# Fitting a nanobody to a bacterial DUF4031 protein

An exposed helix edge poses an awkward chemical problem: its hydrophobic side chains invite close packing, but the neighboring backbone and charged groups need polar partners when water is displaced. The target here, a bacterial DUF4031 domain-containing protein, offered such a surface across a helix and nearby loops. The binder was a 112-residue nanobody.

Target sequence: MKPLNRKPRLTYYCDKNRHLVCTPYSRENLDKMADRLGIGRHWFHKHHYDIPARRIGEIMNKCTIVSSKDIVRIIRNEYE

Starting nanobody: EVQLVESGGGLVQAGGSLRLSCVASGILIRDTSGAWYRQPPGNERDWVATIVKEEEVYADSVKGRFTVSRDNAKNTLYLQMNSLEPEDTATYYCWDDRRKIWGQGTLVTVSS

Modelled complex:
């Protein structure tokens, strides 16, 4: 059952403070998410990306919107 | 043609309220995310609020005082501004992120 670049898709999550993360959570996957969304590295802040204000509507439509507590759970790989 | 037209600005005393409207044409407001920005005199445009997927997102400076909403039947985006302060004085602009267009702006002046 090849070829396969079969990998889990990234799921994007954001909160009302414009914090943006993904699952599976890792720095590598956050950077892949940012690349796919066209977000520069300077929007990365410690454990998450910030959504640029002018792109809130565009990007949040591509996300599951969750609470800030859920963002923390995602960062800790404790979400679900 | 796609157009956004703001209205409802004016002169109001500190502590007062105003409701701004942004009427869209050539695009359905229900199919887009709408935002409000403001430009204080001599300054850059600052983000104020956005509505997306029925969620409201606010700049810290306006949380608890401003409410963004929309009426799909009237194809209109609203900004309810309460407890206005002189620092809220600015030209307020409607922004549509799908078409990347601005409205022409409506001036809000808050006097002490």
């Amino acid at each position: 059952m090849k070829p396969l670049n079969r990998k889990p898709r990234l799921t994007y999550y954001c909160d009302k403070n414009r914090h943006l993360v993904c699952t599976p959570y890792s720095r590598e996957n956050l950077d892949k998410m940012a690349d796919r969304l066209g977000i520069g590295r300077h929007w990365f802040h410690k454990h998450h990306y910030d959504i640029p204000a002018r792109r809130i509507g565009e990007i949040m439509n591509k996300c599951t919107i969750v609470s800030s507590k859920d963002i923390v759970r995602i960062i800790r790989n404790e979400y679900e | 043609e796609v157009q956004l037209v703001e209205s409802g600005g004016g002169l109001v005393q500190a502590g007062g309220s105003l409701r701004l409207s942004c009427v869209a044409s050539g695009i359905l407001i229900r199919d887009t995310s709408g935002a409000w920005y403001r430009q204080p005199p001599g300054n850059e445009r600052d983000w104020v609020a956005t509505i997306v997927k029925e969620e409201e997102v606010y700049a810290d400076s306006v949380k608890g005082r401003f409410t963004v909403s929309r009426d799909n039947a009237k194809n209109t985006l609203y900004l309810q501004m309460n407890s206005l302060e002189p620092e809220d004085t600015a030209t307020y602009y409607c922004w549509d992120d799908r078409r990347k267009i601005w409205g022409q702006g409506t001036l809000v002046t808050v006097s002490s």

All structures were modeled, so every binding effect below is a prediction and none was measured. Numbering runs sequentially along each chain, without an antibody numbering scheme, and all mutations were in the binder.

Initially, the binder's CDR2 loop lay against the target's Ile56, Gly57, Met60, Asn61 and Ile65. Binder Ser33 in CDR1 and Asp97 in CDR3 met target Gly57, while framework residues Tyr37 and Trp47 extended the interface. Each step modified the best design so far, called the current lead.

## Step 1: Pro33 and Arg53

With proline in place of Ser33 and arginine in place of Lys53, the binder showed a large predicted loss of affinity relative to the starting design. Ser33 had rested on target Gly57, and Lys53 had hydrogen-bonded to the backbone of target Asn61 and Cys63. No reliable binding arrangement emerged, leaving the cause unclear.

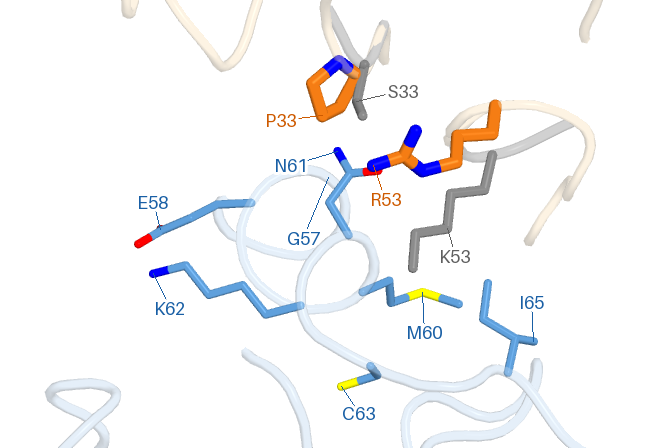
Binder Pro33 and Arg53, overlaid on the earlier pose near target Gly57, Asn61 and Cys63, with old side chains gray, new ones orange and target residues blue. Each close-up shows one of several predicted models, with close polar atoms joined by dashes; only those that persist from model to model count as bonds in the text.

## Step 2: Pro33, Val50 and Ile57

Proline in place of Ser33, valine in place of Thr50 and isoleucine in place of Val57 gave a much weaker predicted binder. The original residues had touched target Gly57, Ile56 and Met60, respectively. The variant could not be placed confidently, so contacts offered no explanation.

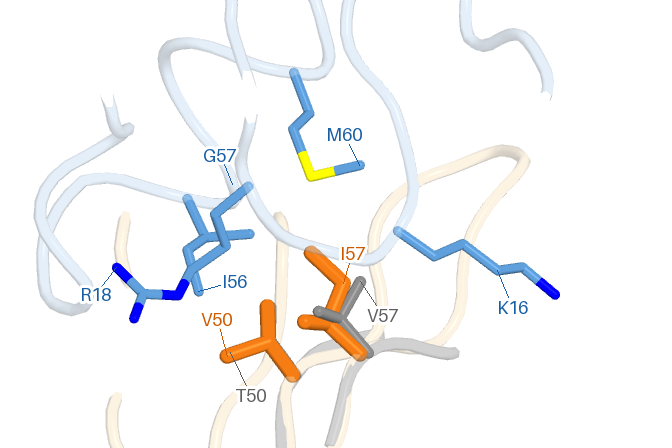
Binder Val50 and Ile57, overlaid on the earlier pose near target Ile56 and Met60.

## Step 3: Val50, Arg53 and His55

Next came valine in place of Thr50, arginine in place of Lys53 and histidine in place of Glu55. Predicted binding was enhanced, and this became the current lead.

Val50 kept the contact with target Ile56, presenting a methyl where threonine had a hydroxyl. Arg53 retained both backbone hydrogen bonds and added another to target Asn61, as its several donor groups allow. His55 gave up a salt bridge to target Lys16 but packed against that residue and Ile65. Binder Ser33 and Tyr37 also gained hydrogen bonds to the target backbone. No single mutation could be credited.

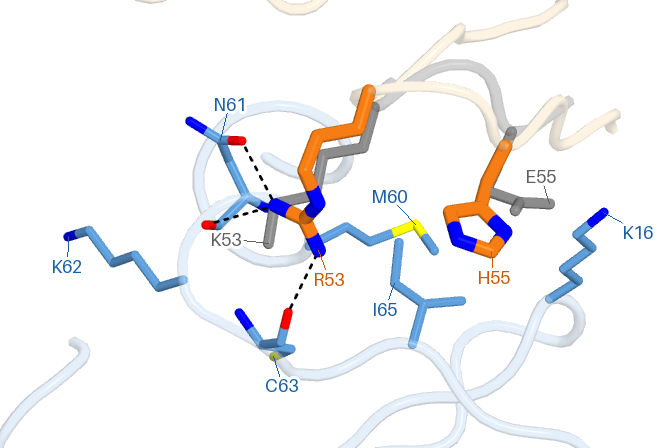
Binder Arg53 and His55 beside target Lys16, Asn61, Cys63 and Ile65.

## Step 4: Lys53 and Arg56

Following lysine in place of Arg53 and arginine in place of Glu56, the complex showed severely impaired predicted binding. Lys53 held no steady contact, unlike in the starting design, and binder Tyr37 lost its bond to the backbone of target Ala53. Arg56, like glutamate, only grazed target Lys16, although it brought like charges together. Either mutation could have contributed.

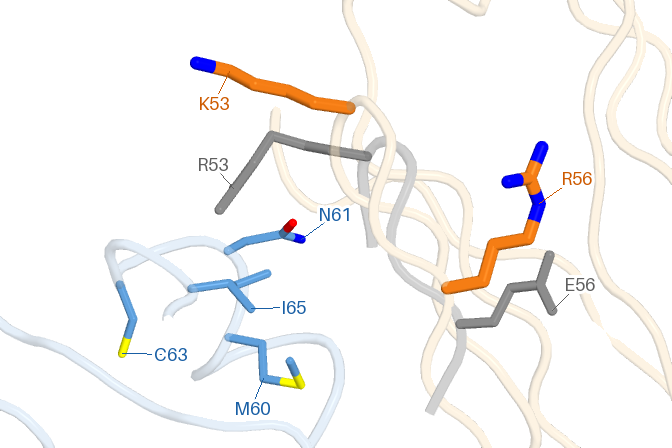
The Lys53 and Arg56 mutations, with target Met60, Asn61, Cys63 and Ile65.

## Step 5: Phe33, Tyr52 and Glu97

The binder bearing phenylalanine in place of Ser33, tyrosine in place of Val52 and glutamate in place of Asp97 was predicted to engage far less tightly than the current lead. The original residues had fitted against the target's helix, with Val52 on Met60, Asn61 and nearby Ile65. Three larger side chains may have crowded it, but no dependable model showed this.

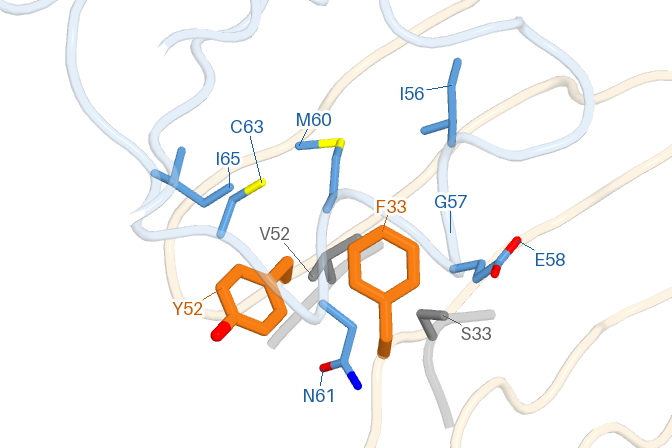
Binder Phe33 and Tyr52 with target Gly57, Met60, Asn61 and Ile65.

## Step 6: Gly33, Ser53 and Ile57

With glycine in place of Ser33, serine in place of Arg53 and isoleucine in place of Val57, predicted affinity fell sharply, and the binder's placement was uncertain. Serine was probably too short to reproduce arginine's bonds to target Asn61 and Cys63, though the other mutations confounded that inference.

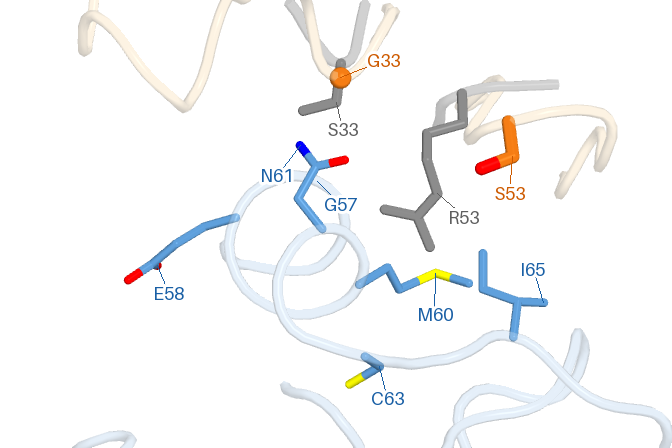
Binder Gly33 and Ser53 with target Gly57, Asn61 and Cys63.

## Step 7: Val56

Valine in place of Glu56 made a weaker predicted binder. Both residues merely brushed target Lys16, yet binder Ser33 lost its hydrogen bond and packing with target Gly57. Glutamate may have helped through long-range attraction or loop shape; the local contacts did not explain the loss.

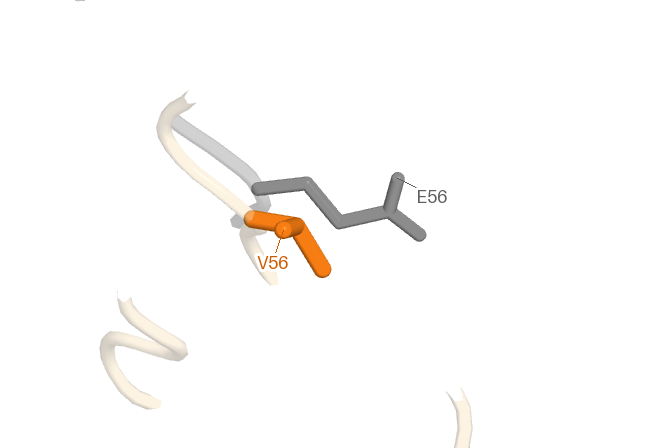
Binder Val56 in place of Glu56, with no target residue close enough to draw.

## Step 8: Pro33

Here proline in place of Ser33 was examined alone. It enhanced predicted binding and was carried forward. Serine's hydrogen bond to target Gly57 disappeared, but the ring packed on both Gly57 and Asn61. Glycine leaves a flat patch on a helix, which plausibly suited a compact ring.

This lead contained both mutations from step 1, now alongside Val50 and His55. Their effect evidently depended on the surrounding sequence.

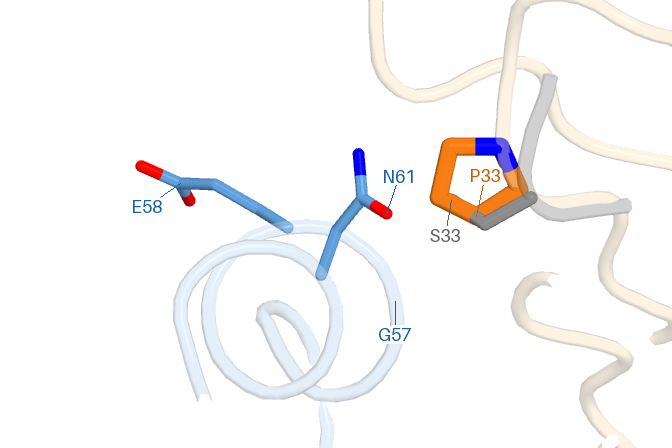
Binder Pro33 beside target Gly57, Glu58 and Asn61.

## Step 9: Ile57 and Ala97

Following isoleucine in place of Val57 and alanine in place of Asp97, the complex showed improved predicted binding, and both mutations joined the current lead. Ile57 kept valine's contacts with target Lys16 and Met60 while offering more hydrocarbon surface. Ala97 lost contact with target Gly57 but stayed against Glu58, removing a negative charge beside that acidic residue. Better packing, less repulsion or both could have helped.

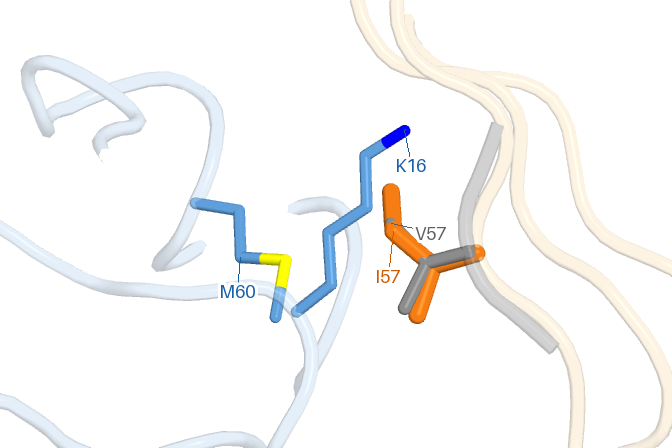
Binder Ile57 beside target Lys16 and Met60.

## Step 10: Phe55, Tyr56 and Glu97

The binder bearing phenylalanine in place of His55, tyrosine in place of Glu56 and glutamate in place of Ala97 was expected to engage much less tightly. Phe55 still touched target Ile65, but Tyr56 lost the lead's backbone hydrogen bond with target Lys16. Glu97 gained contacts, including bonds to the backbone of target Gly57 and Glu58. Those additions evidently did not compensate, and the returning negative charge may have carried its own cost.

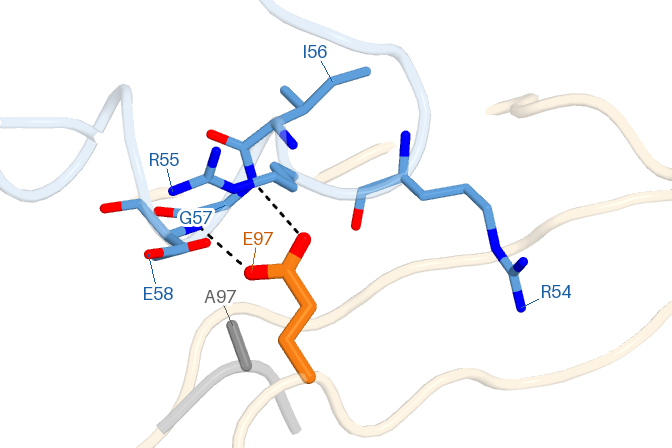
Binder Glu97 beside target Arg55, Gly57 and Glu58.

## Step 11: Pro50 and Gly53

With proline in place of Val50 and glycine in place of Arg53, the binder lost much of its predicted affinity and found no convincing orientation. Glycine removed the side chain that had bonded to target Asn61 and Cys63. Proline, lacking a backbone NH, may also have distorted the binder where it faced target Ile56.

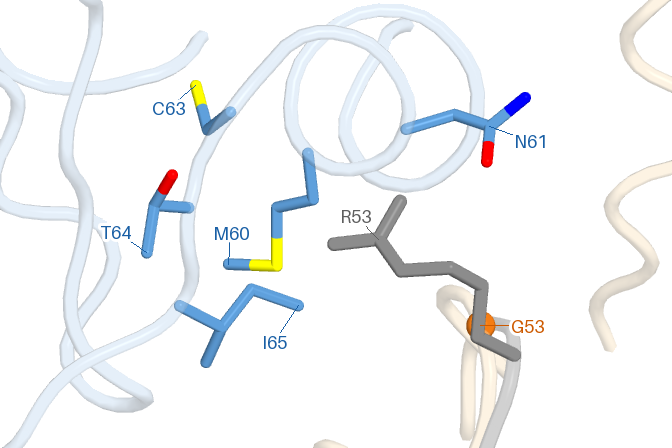
Binder Gly53, overlaid on the earlier pose near target Asn61 and Cys63.

## Step 12: Tyr53 and Ser97

Tyrosine in place of Arg53 and serine in place of Ala97 left a far weaker predicted binder. Tyr53 packed on and hydrogen-bonded to target Asn61, but lost both backbone bonds, suggesting that one hydroxyl could not replace arginine's donors. Ser97 scarcely reached target Gly57 and Glu58, and binder Glu56 lost its bond with target Lys16.

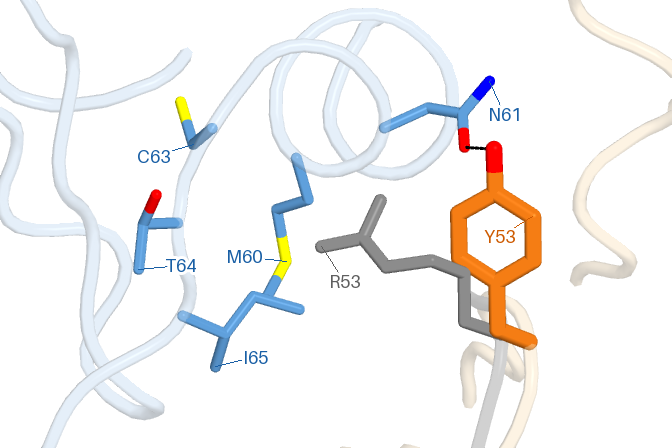
Binder Tyr53 beside target Met60, Asn61 and Cys63.

## Step 13: Tyr55, Lys57 and Pro97

This step examined tyrosine in place of His55, lysine in place of Ile57 and proline in place of Ala97. Predicted binding was greatly diminished, with no trustworthy geometry. Lysine put a positive charge where isoleucine had packed on target Lys16 and Met60, a plausible but unisolated cause.

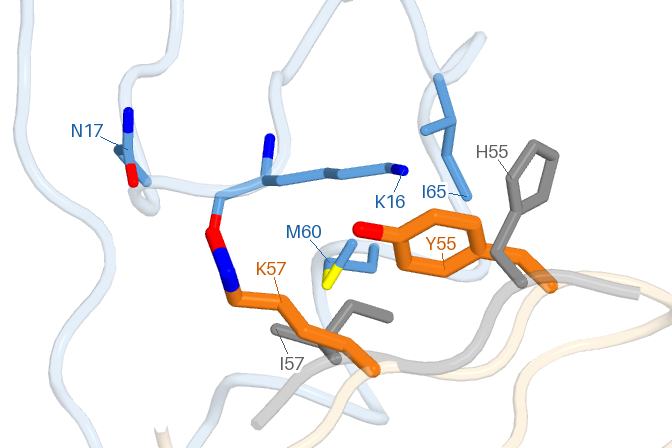
Binder Tyr55 and Lys57 with target Lys16, Met60 and Ile65.

## Step 14: Ile33, Ile52 and Val97

Following isoleucine in place of both Pro33 and Val52, and valine in place of Ala97, modeled binding was badly impaired. Ile52 kept valine's partners and Val97 added target Gly57, but Ile33 made no lasting contact. Binder Tyr37 and Val50 also let go of target Ala53 and Ile56, respectively. The added bulk may have shifted the binder.

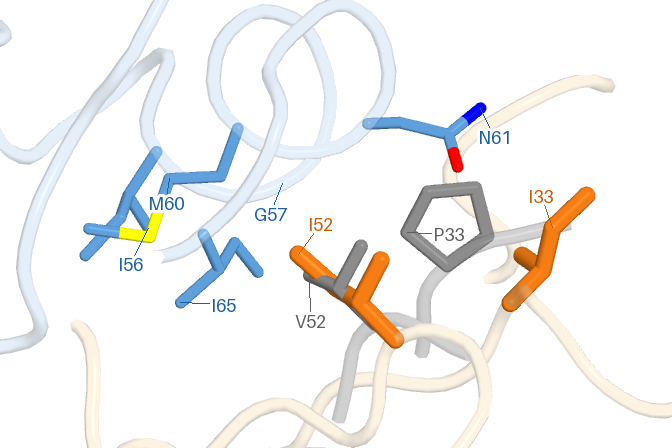
Binder Ile33 and Ile52 with target Gly57, Met60, Asn61 and Ile65.

## Step 15: Asp52

The binder bearing aspartate in place of Val52 was predicted to engage far less tightly and could not be positioned reliably. Valine had nestled against target Met60, Asn61 and Ile65. Burying a carboxylate on this largely hydrophobic patch would probably have cost hydration without supplying a countercharge.

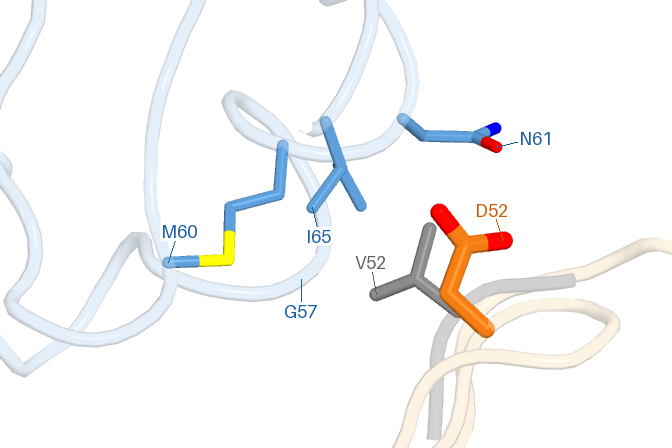
Binder Asp52, overlaid on the earlier pose near target Met60, Asn61 and Ile65.

## Step 16: Asp53 and Ser57

With aspartate in place of Arg53 and serine in place of Ile57, predicted affinity dropped steeply and no credible complex formed. Aspartate could not donate hydrogen bonds to the carbonyls of target Asn61 and Cys63, and serine offered target Met60 little hydrophobic surface. Both likely contributed.

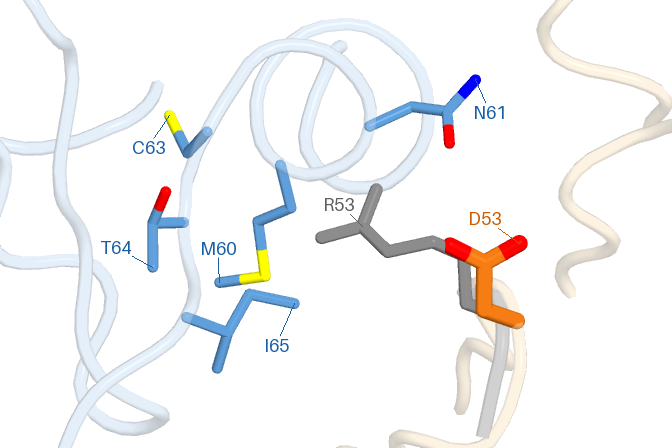
Binder Asp53, overlaid on the earlier pose near target Asn61 and Cys63.

## Step 17: Ile52 and Tyr55

Isoleucine in place of Val52 and tyrosine in place of His55 yielded a much weaker predicted binder. Ile52 kept target Met60 and Asn61 but lost Ile65, which Tyr55 still touched. Binder Glu56 lost its bond with target Lys16. Two enlarged neighbors may have displaced the loop.

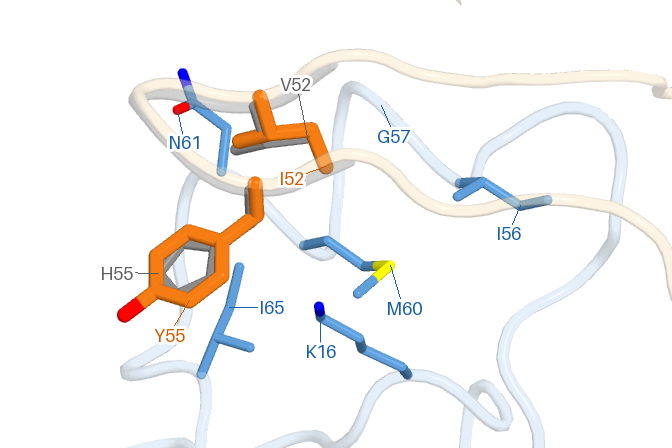
Binder Ile52 and Tyr55 with target Lys16, Met60, Asn61 and Ile65.

## What this target wants from a binder

The best design came from step 9 and carried Pro33, Val50, Arg53, His55, Ile57 and Ala97. It had a confidently modeled interface and was predicted to bind far better than the start.

Final sequence: EVQLVESGGGLVQAGGSLRLSCVASGILIRDTPGAWYRQPPGNERDWVAVIVREHEIYADSVKGRFTVSRDNAKNTLYLQMNSLEPEDTATYYCWDARRKIWGQGTLVTVSS

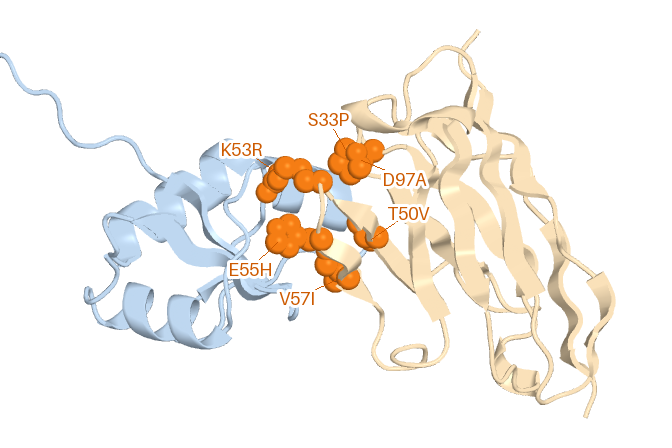
The final complex, with the target pale blue, the binder pale orange and side chains differing from the start as orange spheres.

The predictions favored compact hydrophobic side chains along the helix: binder Pro33 over target Gly57 and Asn61, Val50 on Ile56, Val52 on Met60 and Ile65, and Ile57 on Met60 and Lys16. They favored a long hydrogen-bond donor, Arg53, at the backbone of target Asn61 and Cys63, and a small neutral residue, Ala97, beside target Glu58. Binder His55 covered target Ile65, and Glu56 was worth keeping near target Lys16. The framework's Tyr37 and Trp47, never varied, held the region around target Ala53.

The predictions disfavored a negative charge at binder position 52 and valine at 56. More tentatively, because those mutations came in combinations, they disfavored replacing Arg53 or adding bulk at 33, 52, 55 and 97. Extra contacts alone did not ensure better predicted binding, and a mutation's value depended on its neighbors.